# Greasy Helices, Charged Edges: Redesigning a Binder for a Tail E Family Protein

Some target surfaces are hard because they ask for two things at once. This one, on a Tail E family protein from *Zymomonas mobilis*, offers oily side chains on its helices: Leu75, Leu108, Met112, Leu115 and Phe118. Threaded among them are polar threonines and serines, an acid at Asp106 and a base at Lys113. A short strand, with Ile40 and Lys41, and the loop after it form another edge. A binder has to bury oil against oil without stranding charged or polar groups.

The starting point is an 88-residue minibinder that lays two helices and their connecting loop on this site. Every structure here is a computer model, and the direction of each binding change is likewise a computed prediction that no experiment has confirmed.

Target sequence: MENENTIAPDQSQNATVNAVTPAADVVASPVIDASANNTIKLGYALMRGEQEIKNIELRKPVTGDLRGLSVTQLLNTDVDQMCKFLPRITTPALMPSEIEKLPVGDFLSLAMKSLGFFTESQSQTA

Starting binder sequence: SWARELVTMFQNMFSMVEKALDKHPEELTKGDLETIDEFLDEFADGLSELAEEYKKEEDADEEMLEEIAEAKKRQKKVKKRVDKALAQ

A model of the two together, with the target as the first chain:
């Protein structure tokens, strides 16, 4: 049995440890180059109770996000199709009832960003 | 064709921006206009890329190229309206 008495925290061992990590919450926002391109700032915040939502992140859709949708109607900016599409690709996920009540400017920003993803695949193998 | 679908999408977006400026100007904040303005620049790039890619096709239709050029002209007109609205 070695010097198990050293487990009784060595008194020469000071508590300098807590001076090392007061970086309370390193709120990293390191996704400036990617997240900034895919984030829409609402002109009028959405309210969910007391929560204020000003920023909506959109991601590039995959084929499964288009299930049950009419791509032609979506490209024509059909509101019913947009109400089904946007919830699938937004963070926080927007509700259809919220989309229907969006101010026109906010709806346009979301529509332009979301449908803009379809233009990124114009060349098959760039 | 895909090119026609994309041109239609761009034209619809331009029409919606113009309608908003005409009928709902009070619902367009300065931030909304700035965001729309950025997307209009991206759409100008998208239209230019579409034109370049379409020209590479062996049977590229000149009517389609004219439609793309018309969409590019309309983008510039809409952008001027948005820029004017931003300046007040």
């Amino acid at each position: 049995m070695e010097n198990e008495n050293t487990i009784a925290p060595d008194q020469s061992q000071n508590a300098t440890v807590n001076a090392v990590t007061p970086a309370a919450d390193v709120v990293a926002s390191p996704v400036i180059d990617a997240s900034a391109n895919n984030t829409i700032k609402l002109g009028y915040a959405l309210m969910r109770g007391e929560q204020e939502i000003k920023n909506i992140e959109l991601r590039k859709p995959v084929t499964g996000d288009l299930r049950g949708l009419s791509v032609t109607q979506l490209l024509n900016t059909d509101v019913d199709q947009m109400c089904k599409f946007l919830p699938r690709i937004t963070t926080p996920a927007l509700m259809p009832s919220e989309i229907e009540k969006l101010p026109v400017g906010d709806f346009l920003s979301l529509a332009m960003k979301s449908l803009g993803f379809f233009t990124e695949s114009q060349s098959q193998t760039a | 064709s895909w090119a026609r679908e994309l041109v239609t999408m761009f034209q619809n977006m331009f029409s919606m921006v113009e309608k908003a400026l005409d009928k709902h100007p009070e619902e367009l904040t300065k931030g909304d206009l700035e965001t729309i303005d950025e997307f209009l620049d991206e759409f100008a790039d998208g239209l230019s890329e579409l034109a370049e890619e379409y020209k590479k096709e062996e049977d590229a239709d000149e009517e389609m190229l004219e439609e793309i050029a018309e969409a590019k002209k309309r983008q510039k007109k809409v952008k001027k309206r948005v820029d004017k609205a931003l300046a007040q």

Each mutant is built on the current lead, which at first is the starting design. A mutant predicted to bind better becomes the new lead; otherwise its mutations are dropped.

## 1. F10W

Phe10 sits on the binder's first helix, against the target's Thr119. F10W swaps one aromatic ring for a larger one. Does the F10W mutant still hold onto the target as well as before?

No, it is predicted to hold on far less well. The model no longer places Trp10 reliably, so there is no dependable new contact to describe. The larger indole may simply not fit where the phenyl ring did.

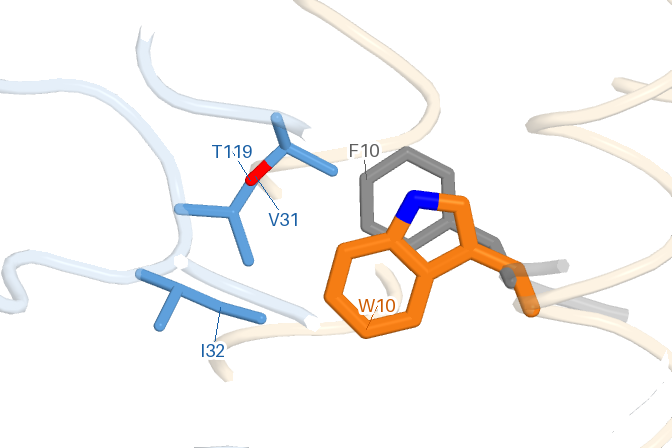
Close-up of F10W, with the old side chain in gray, the new one in orange and the target's Val31, Ile32 and Thr119 in blue. Only one of the repeated predictions is pictured each time, with dashes for its possible hydrogen bonds; the discussion ignores those that don't recur across predictions.

## 2. M9L + E49Y

Met9, on the first helix, packs against the target's Leu75 and Leu115. Glu49, far along the second helix, only grazes Gln122. True or false: relative to the current lead, M9L + E49Y would favor binding to the target.

False; it is predicted to disfavor binding. Leu9 keeps both of Met9's contacts, and Tyr49 gains one with Ser123. Elsewhere, the binder's Trp2 lets go of Phe118 and its Met13 lets go of Ala111. Those losses may outweigh the tyrosine's gain, but the pair can't be separated.

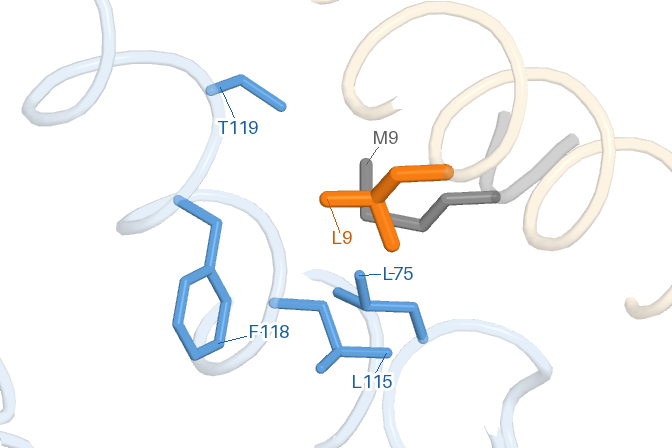
Close-up of M9L beside the target's Leu75, Leu115, Phe118 and Thr119.

## 3. M13W + T35Q + E53Y

Met13 lies mid-helix, touching the target's Thr77, Ala111 and Met112. Thr35, on the second helix, brushes Ile40 and Ser109, while Glu53 has no lasting contact. Is the M13W + T35Q + E53Y mutant better, worse or a tie?

Worse, and by a large predicted margin. None of the three new side chains settles into a reliable position. Trp13 is much bulkier than the methionine it replaces, so crowding is a reasonable suspicion, though the other two mutations can't be cleared.

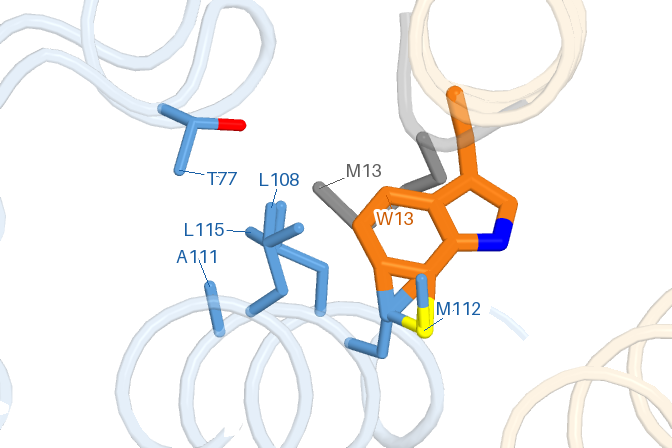
Close-up of M13W beside the target's Thr77, Leu108, Ala111, Met112 and Leu115.

## 4. K30R + G31V

Both residues are at the start of the second helix, and neither has a steady contact with the target. K30R keeps the positive charge, while G31V adds a side chain where there was none. How does K30R + G31V change affinity for the target?

It probably raises it, and by a lot. Val31 now packs against the target's Lys41 and Gly43, whereas Arg30 still touches nothing steadily. Trp2 also reaches Val71, and the backbones of Glu27 and the target's Gly105 hydrogen-bond, though Phe39 loses Ser109. The valine's added oily surface is the likelier source of the gain, but the mutations were made together. Both carry forward in the new lead.

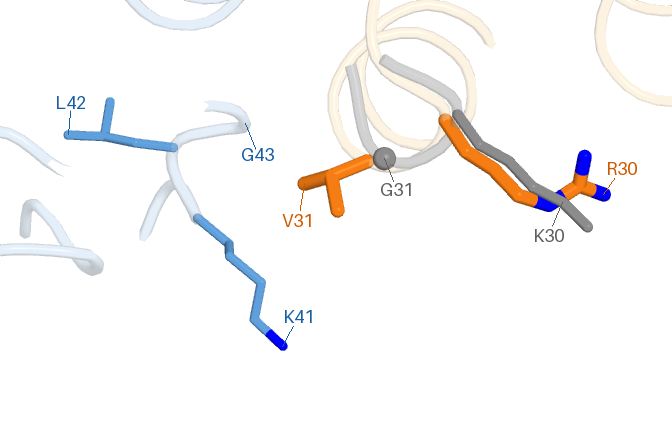
Close-up of G31V and K30R beside the target's Lys41, Leu42 and Gly43.

## 5. D32L + L40T

Asp32 packs on the target's Gly105 and Asp106, which puts two negative charges close together. Leu40, farther down the same helix, packs on Met112. D32L removes the charge, and L40T puts a smaller, more polar residue against the methionine. Does this mutant still hold onto the target as well as the current lead?

No, the prediction is that it holds on far less well. Leu32 keeps its neighbors and adds Gly43, but Thr40 now only grazes Met112. Trp2 also loses Val71 and Leu75, and the backbone bond between Glu27 and Gly105 disappears. Weaker oily packing at position 40 may be part of the problem, and relieving the charge clash does not make up for it.

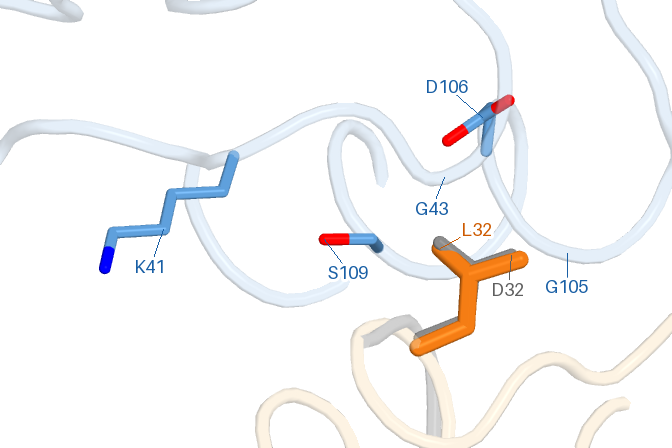
Close-up of D32L beside the target's Lys41, Gly43, Gly105, Asp106 and Ser109.

## 6. F39L

Phe39, on the second helix, packs against the target's Ile40, Met112 and Lys113. F39L trades the ring for a smaller, still oily side chain. True or false: relative to the current lead, F39L would favor binding to the target.

True, by prediction. Leu39 gives up Ile40 but touches Ser109, Met112 and Lys113, and nearby Glu42 forms a salt bridge with Lys113. Several hydrogen bonds from the loop residues Glu26 and Glu27 vanish, so the gain isn't free. The new pairing of opposite charges may help explain it. F39L joins the lead.

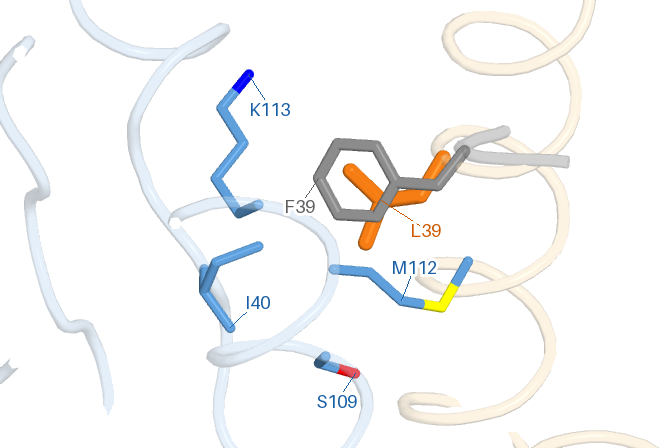
Close-up of F39L beside the target's Ile40, Ser109, Met112 and Lys113.

## 7. M16I + L39S

Met16 packs on the target's Thr77, Phe107 and Leu108. Leu39 covers Ser109, Met112 and Lys113. M16I exchanges one oily side chain for another, while L39S puts in a small polar one. Better, worse or a tie?

Worse, with a large predicted drop. Ile16 loses Phe107, and Ser39 keeps only Met112. Thr35 picks up Ser109, but Trp2 loses Val71. Serine offers little oily surface to Met112, which probably hurts, though the loss at position 16 may contribute too.

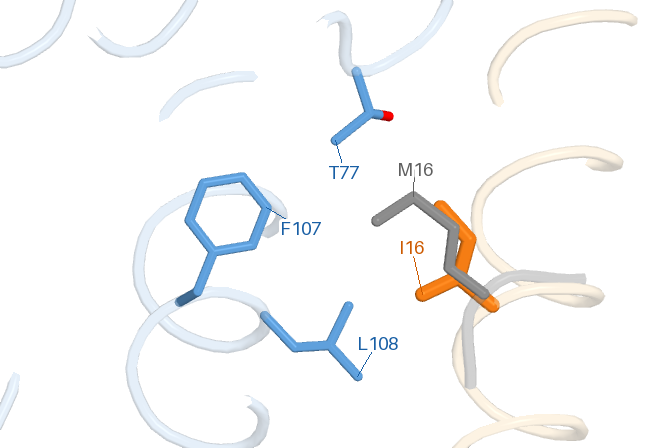
Close-up of M16I beside the target's Thr77, Phe107 and Leu108.

## 8. E27M + E49H + K56L

Glu27, in the loop between the helices, lightly touches the target's Tyr44, Val104 and Gly105. Glu49 grazes Thr119 and Gln122, and Lys56 has no steady contact. How does E27M + E49H + K56L change affinity for the target?

It probably leaves it about unchanged. Met27 still only skims Tyr44 and Val104, His49 packs on Ser121, and Leu56 finds nothing steady. Thr35 gains Ile40. The contact changes are modest, in keeping with a predicted tie, and the lead stays as it was.

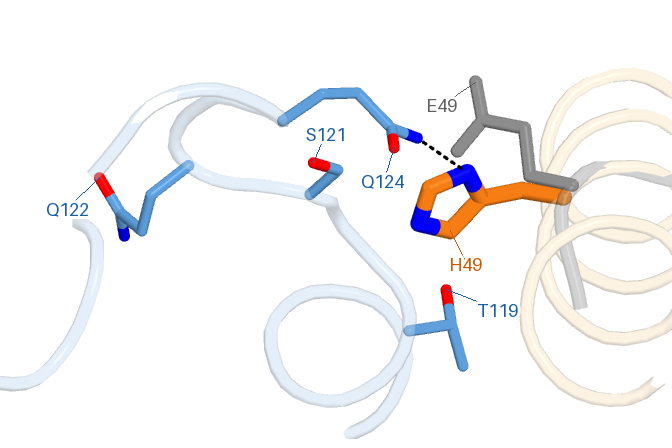
Close-up of E49H beside the target's Thr119, Ser121, Gln122 and Gln124.

## 9. I36A + E42P

Ile36 packs on the target's Leu108 and Met112, and Glu42 holds the salt bridge to Lys113. I36A shrinks the first side chain, and E42P removes the charge of the second. Does this mutant still hold onto the target as well as before?

No, it is expected to hold on far less well. Ala36 keeps Met112 but loses Leu108, and Pro42 has no steady contact. His24 and Thr35 gain contacts with Val104 and Ser109, while Trp2, Glu5 and Met13 each lose one. Less oily surface and a missing salt bridge both fit the result, and their shares are unknown.

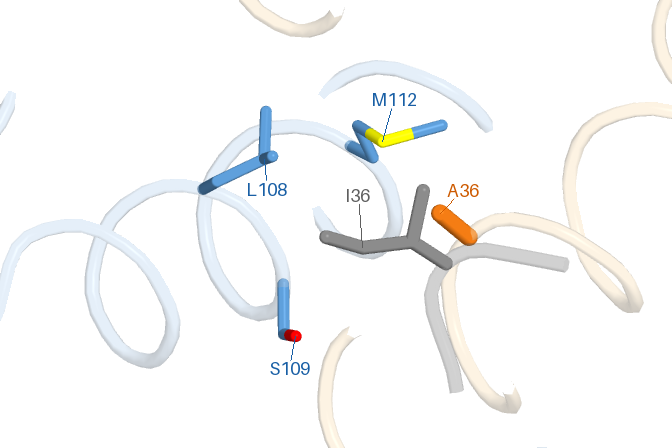
Close-up of I36A beside the target's Leu108, Ser109 and Met112.

## 10. E5Q

Glu5, near the start of the first helix, hydrogen-bonds to the target's Thr72. E5Q keeps the size nearly the same but removes the negative charge. True or false: relative to the current lead, E5Q would favor binding to the target.

False; binding is predicted to be about the same. Gln5 still hydrogen-bonds to Thr72, which suggests that the charge itself matters little here. The lead keeps Glu5.

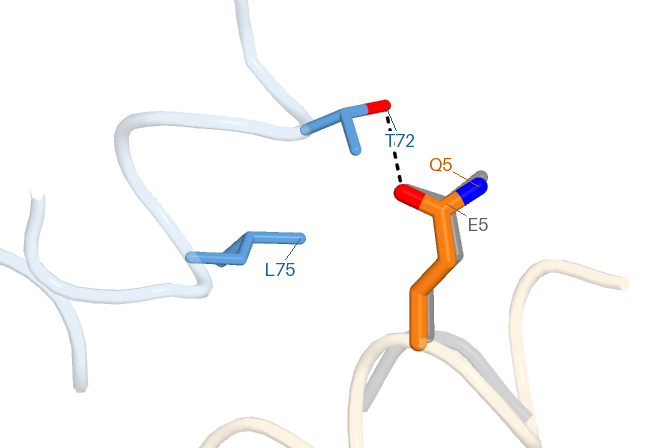
Close-up of E5Q beside the target's Thr72 and Leu75.

## 11. E27D + E49Q + L50A

Here Glu27 still skims Tyr44, Val104 and Gly105, and Glu49 still grazes Thr119 and Gln122. Leu50, next door, has no steady contact. All three residues become smaller or lose charge. Is E27D + E49Q + L50A better, worse or a tie?

Worse, according to the prediction. Asp27 adds a light touch on Pro103, while Gln49 and Ala50 have no steady contact. Trp2 loses all its partners, Val71, Leu75 and Phe118, even as Leu6 gains Thr119 and Met13 gains Leu115. The contacts don't show which mutation is responsible.

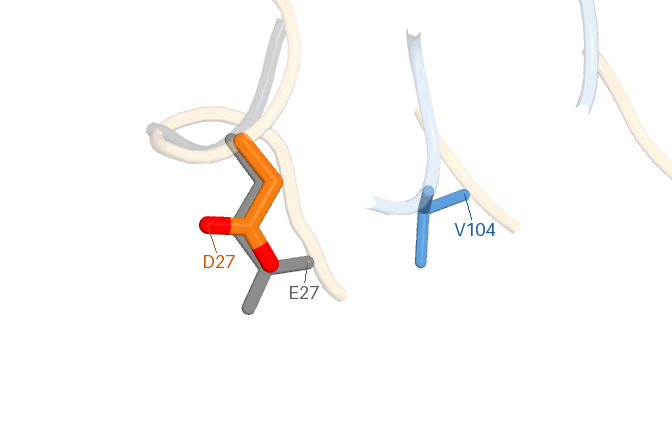
Close-up of E27D beside the target's Val104.

## 12. W2M

Trp2, near the binder's front end, packs on the target's Val71, Leu75 and Phe118. W2M replaces its broad ring system with a slim, flexible chain. How does W2M change affinity for the target?

It probably leaves it roughly unchanged. Met2 has no steady contact at all, and the one gain is Thr35 against Ile40. Trp2's contacts therefore seem to add little in this model, perhaps because they sit at the edge of the interface. The lead retains Trp2.

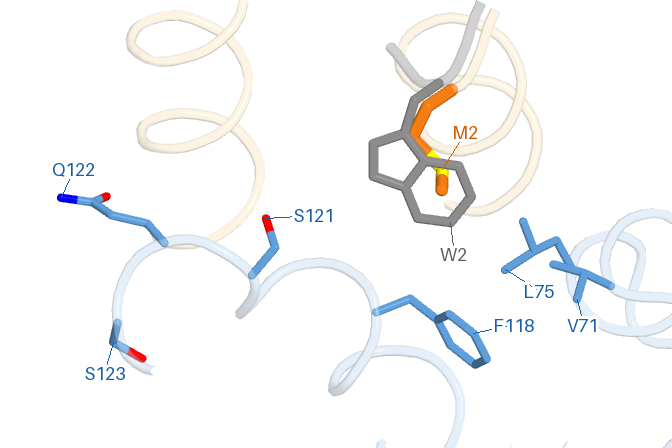
Close-up of W2M beside the target's Val71, Leu75, Phe118, Ser121, Gln122 and Ser123.

## 13. M16L + L28W + T29I

Met16 again covers Thr77, Phe107 and Leu108. In the loop, Leu28 brushes Gly105 and Thr29 packs on Gly43 and Tyr44. Does the M16L + L28W + T29I mutant still hold onto the target as well as before?

No, it is predicted to hold on less well. Leu16 loses Phe107, Trp28 packs on Leu108, and Ile29 keeps both of its neighbors. Ile36 gains Ser109, but Trp2 loses Phe118 and Glu5 loses its bond to Thr72. The missing Phe107 contact may matter, though the mutations can't be told apart.

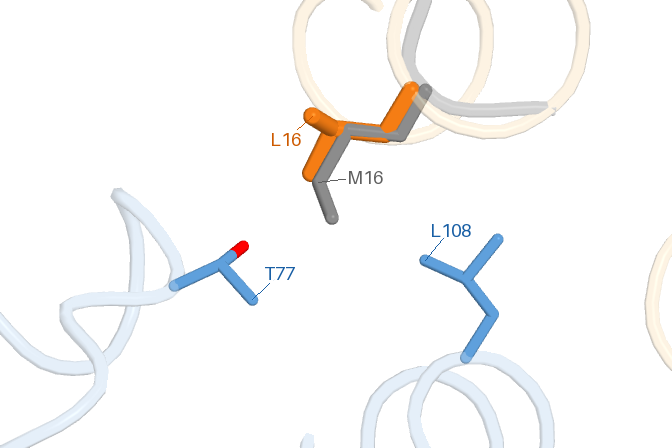
Close-up of M16L beside the target's Thr77 and Leu108, with the old binder laid onto the new pose.

## 14. D32G + L39I

Asp32 hydrogen-bonds to the backbone of the target's Gly43 and packs on Gly105, still close to the like charge of Asp106. Leu39 packs on Ser109, Met112 and Lys113. True or false: relative to the current lead, D32G + L39I would favor binding to the target.

False; it is predicted to disfavor binding. Ile39 keeps all three partners, but Gly32 merely grazes Gly43 and Ser109. Trp2 comes away from the target, while Met13, His24 and Glu27 gain contacts. Glycine has no side chain to replace what aspartate did, a plausible but unproven cause.

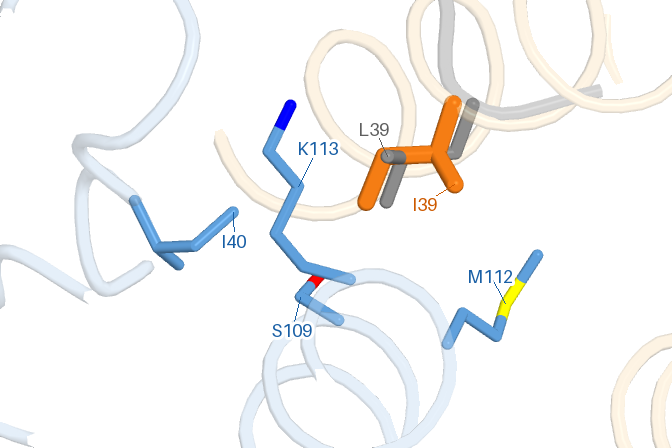
Close-up of L39I beside the target's Ile40, Ser109, Met112 and Lys113.

## 15. M13L + T35N + E49R

Met13 packs on Thr77, Ala111 and Met112. Thr35 lightly touches Ile40, Lys41 and Ser109, and Glu49 grazes Thr119 and Gln122. Is the M13L + T35N + E49R mutant better, worse or a tie?

Better, by prediction. Leu13 keeps only Met112, but Asn35 packs on Ile40 and Ser109 and hydrogen-bonds to the backbone of Lys41. Arg49 forms hydrogen bonds with Thr119, including one to its backbone, and His24 gains Val104. The new polar contacts probably outweigh what position 13 gives up. All three mutations enter the lead.

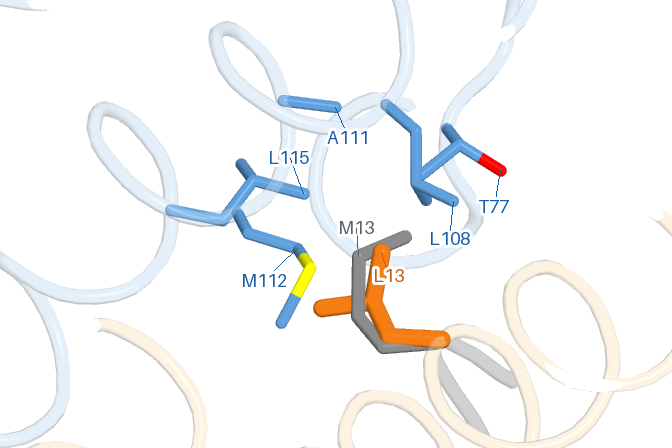
Close-up of M13L beside the target's Thr77, Leu108, Ala111, Met112 and Leu115.

## 16. E5R + D32A

Glu5 hydrogen-bonds to Thr72, and Asp32 packs on Gly105 near Asp106. E5R reverses a charge, and D32A deletes one. How does E5R + D32A change affinity for the target?

It probably leaves it about unchanged. Arg5 still bonds to Thr72, and Ala32 still packs on Gly105. Glu27 and Asn35 each gain a hydrogen bond, while Trp2 loses Val71 and Arg49 loses one of its bonds to Thr119. These gains and losses may roughly cancel, so the lead stands.

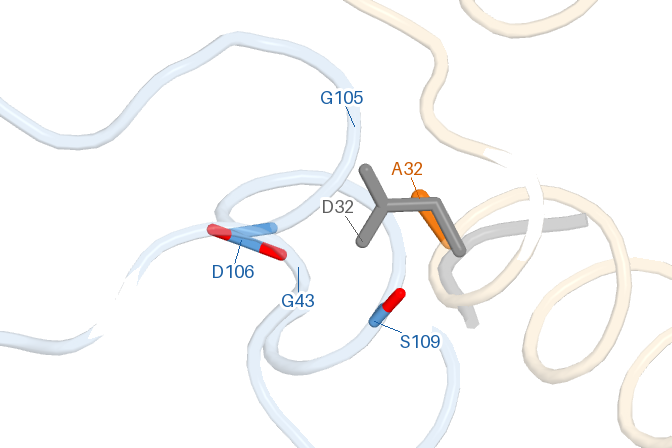
Close-up of D32A beside the target's Gly43, Gly105, Asp106 and Ser109.

## The design that comes out ahead

The best design overall is the mutant from section 15. It carries K30R, G31V, F39L, M13L, T35N and E49R, and is predicted to bind far better than the starting design.

Final binder sequence: SWARELVTMFQNLFSMVEKALDKHPEELTRVDLENIDELLDEFADGLSRLAEEYKKEEDADEEMLEEIAEAKKRQKKVKKRVDKALAQ

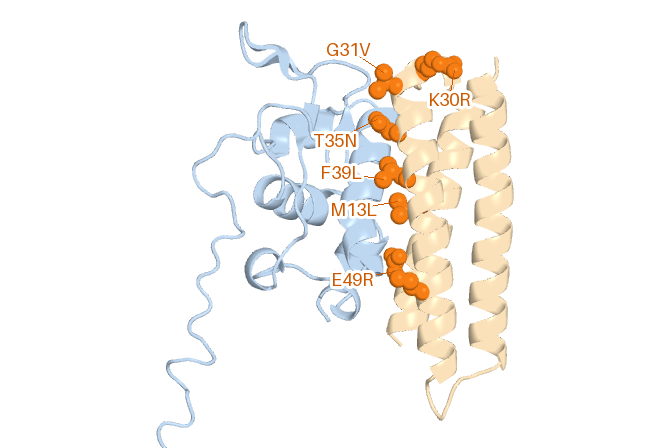
The whole final complex, with the target in pale blue, the binder in pale orange and the side chains that differ from the start as orange spheres.

## What this target wants from a binder

The predictions favor an oily core that fits snugly around the target's Leu108 and Met112. Binder positions 13, 16, 36, 39, 40 and 43 supply it. Leucine looks best at 39, where it beat phenylalanine on its own; serine and isoleucine there appeared only in weaker mutants. Methionine is the safer choice at 16, since both replacements lost Phe107 in mutants that fared worse. Position 13 accepts leucine in the lead, while tryptophan came with a large predicted loss. At 10, phenylalanine is clearly favored over tryptophan.

Around that core, the predictions favor side chains matched to their neighbors: valine at 31 beside Lys41 and Gly43, asparagine at 35 near the strand, glutamate at 42 facing Lys113, and arginine at 49 by Thr119. Most of these were tested only in company, so their separate worth is uncertain.

Other positions look forgiving. Position 5 bonds to Thr72 as glutamate, glutamine or arginine, and Trp2 can become methionine at little predicted cost. Removing Asp32's charge near Asp106 has brought no predicted gain.

What to avoid, on this evidence, is extra bulk at 10 and probably at 13, polar or shrunken side chains facing Met112, and the loss of the charge at 42. More contacts alone are a poor guide: F39L gave up several hydrogen bonds and was still predicted to bind better.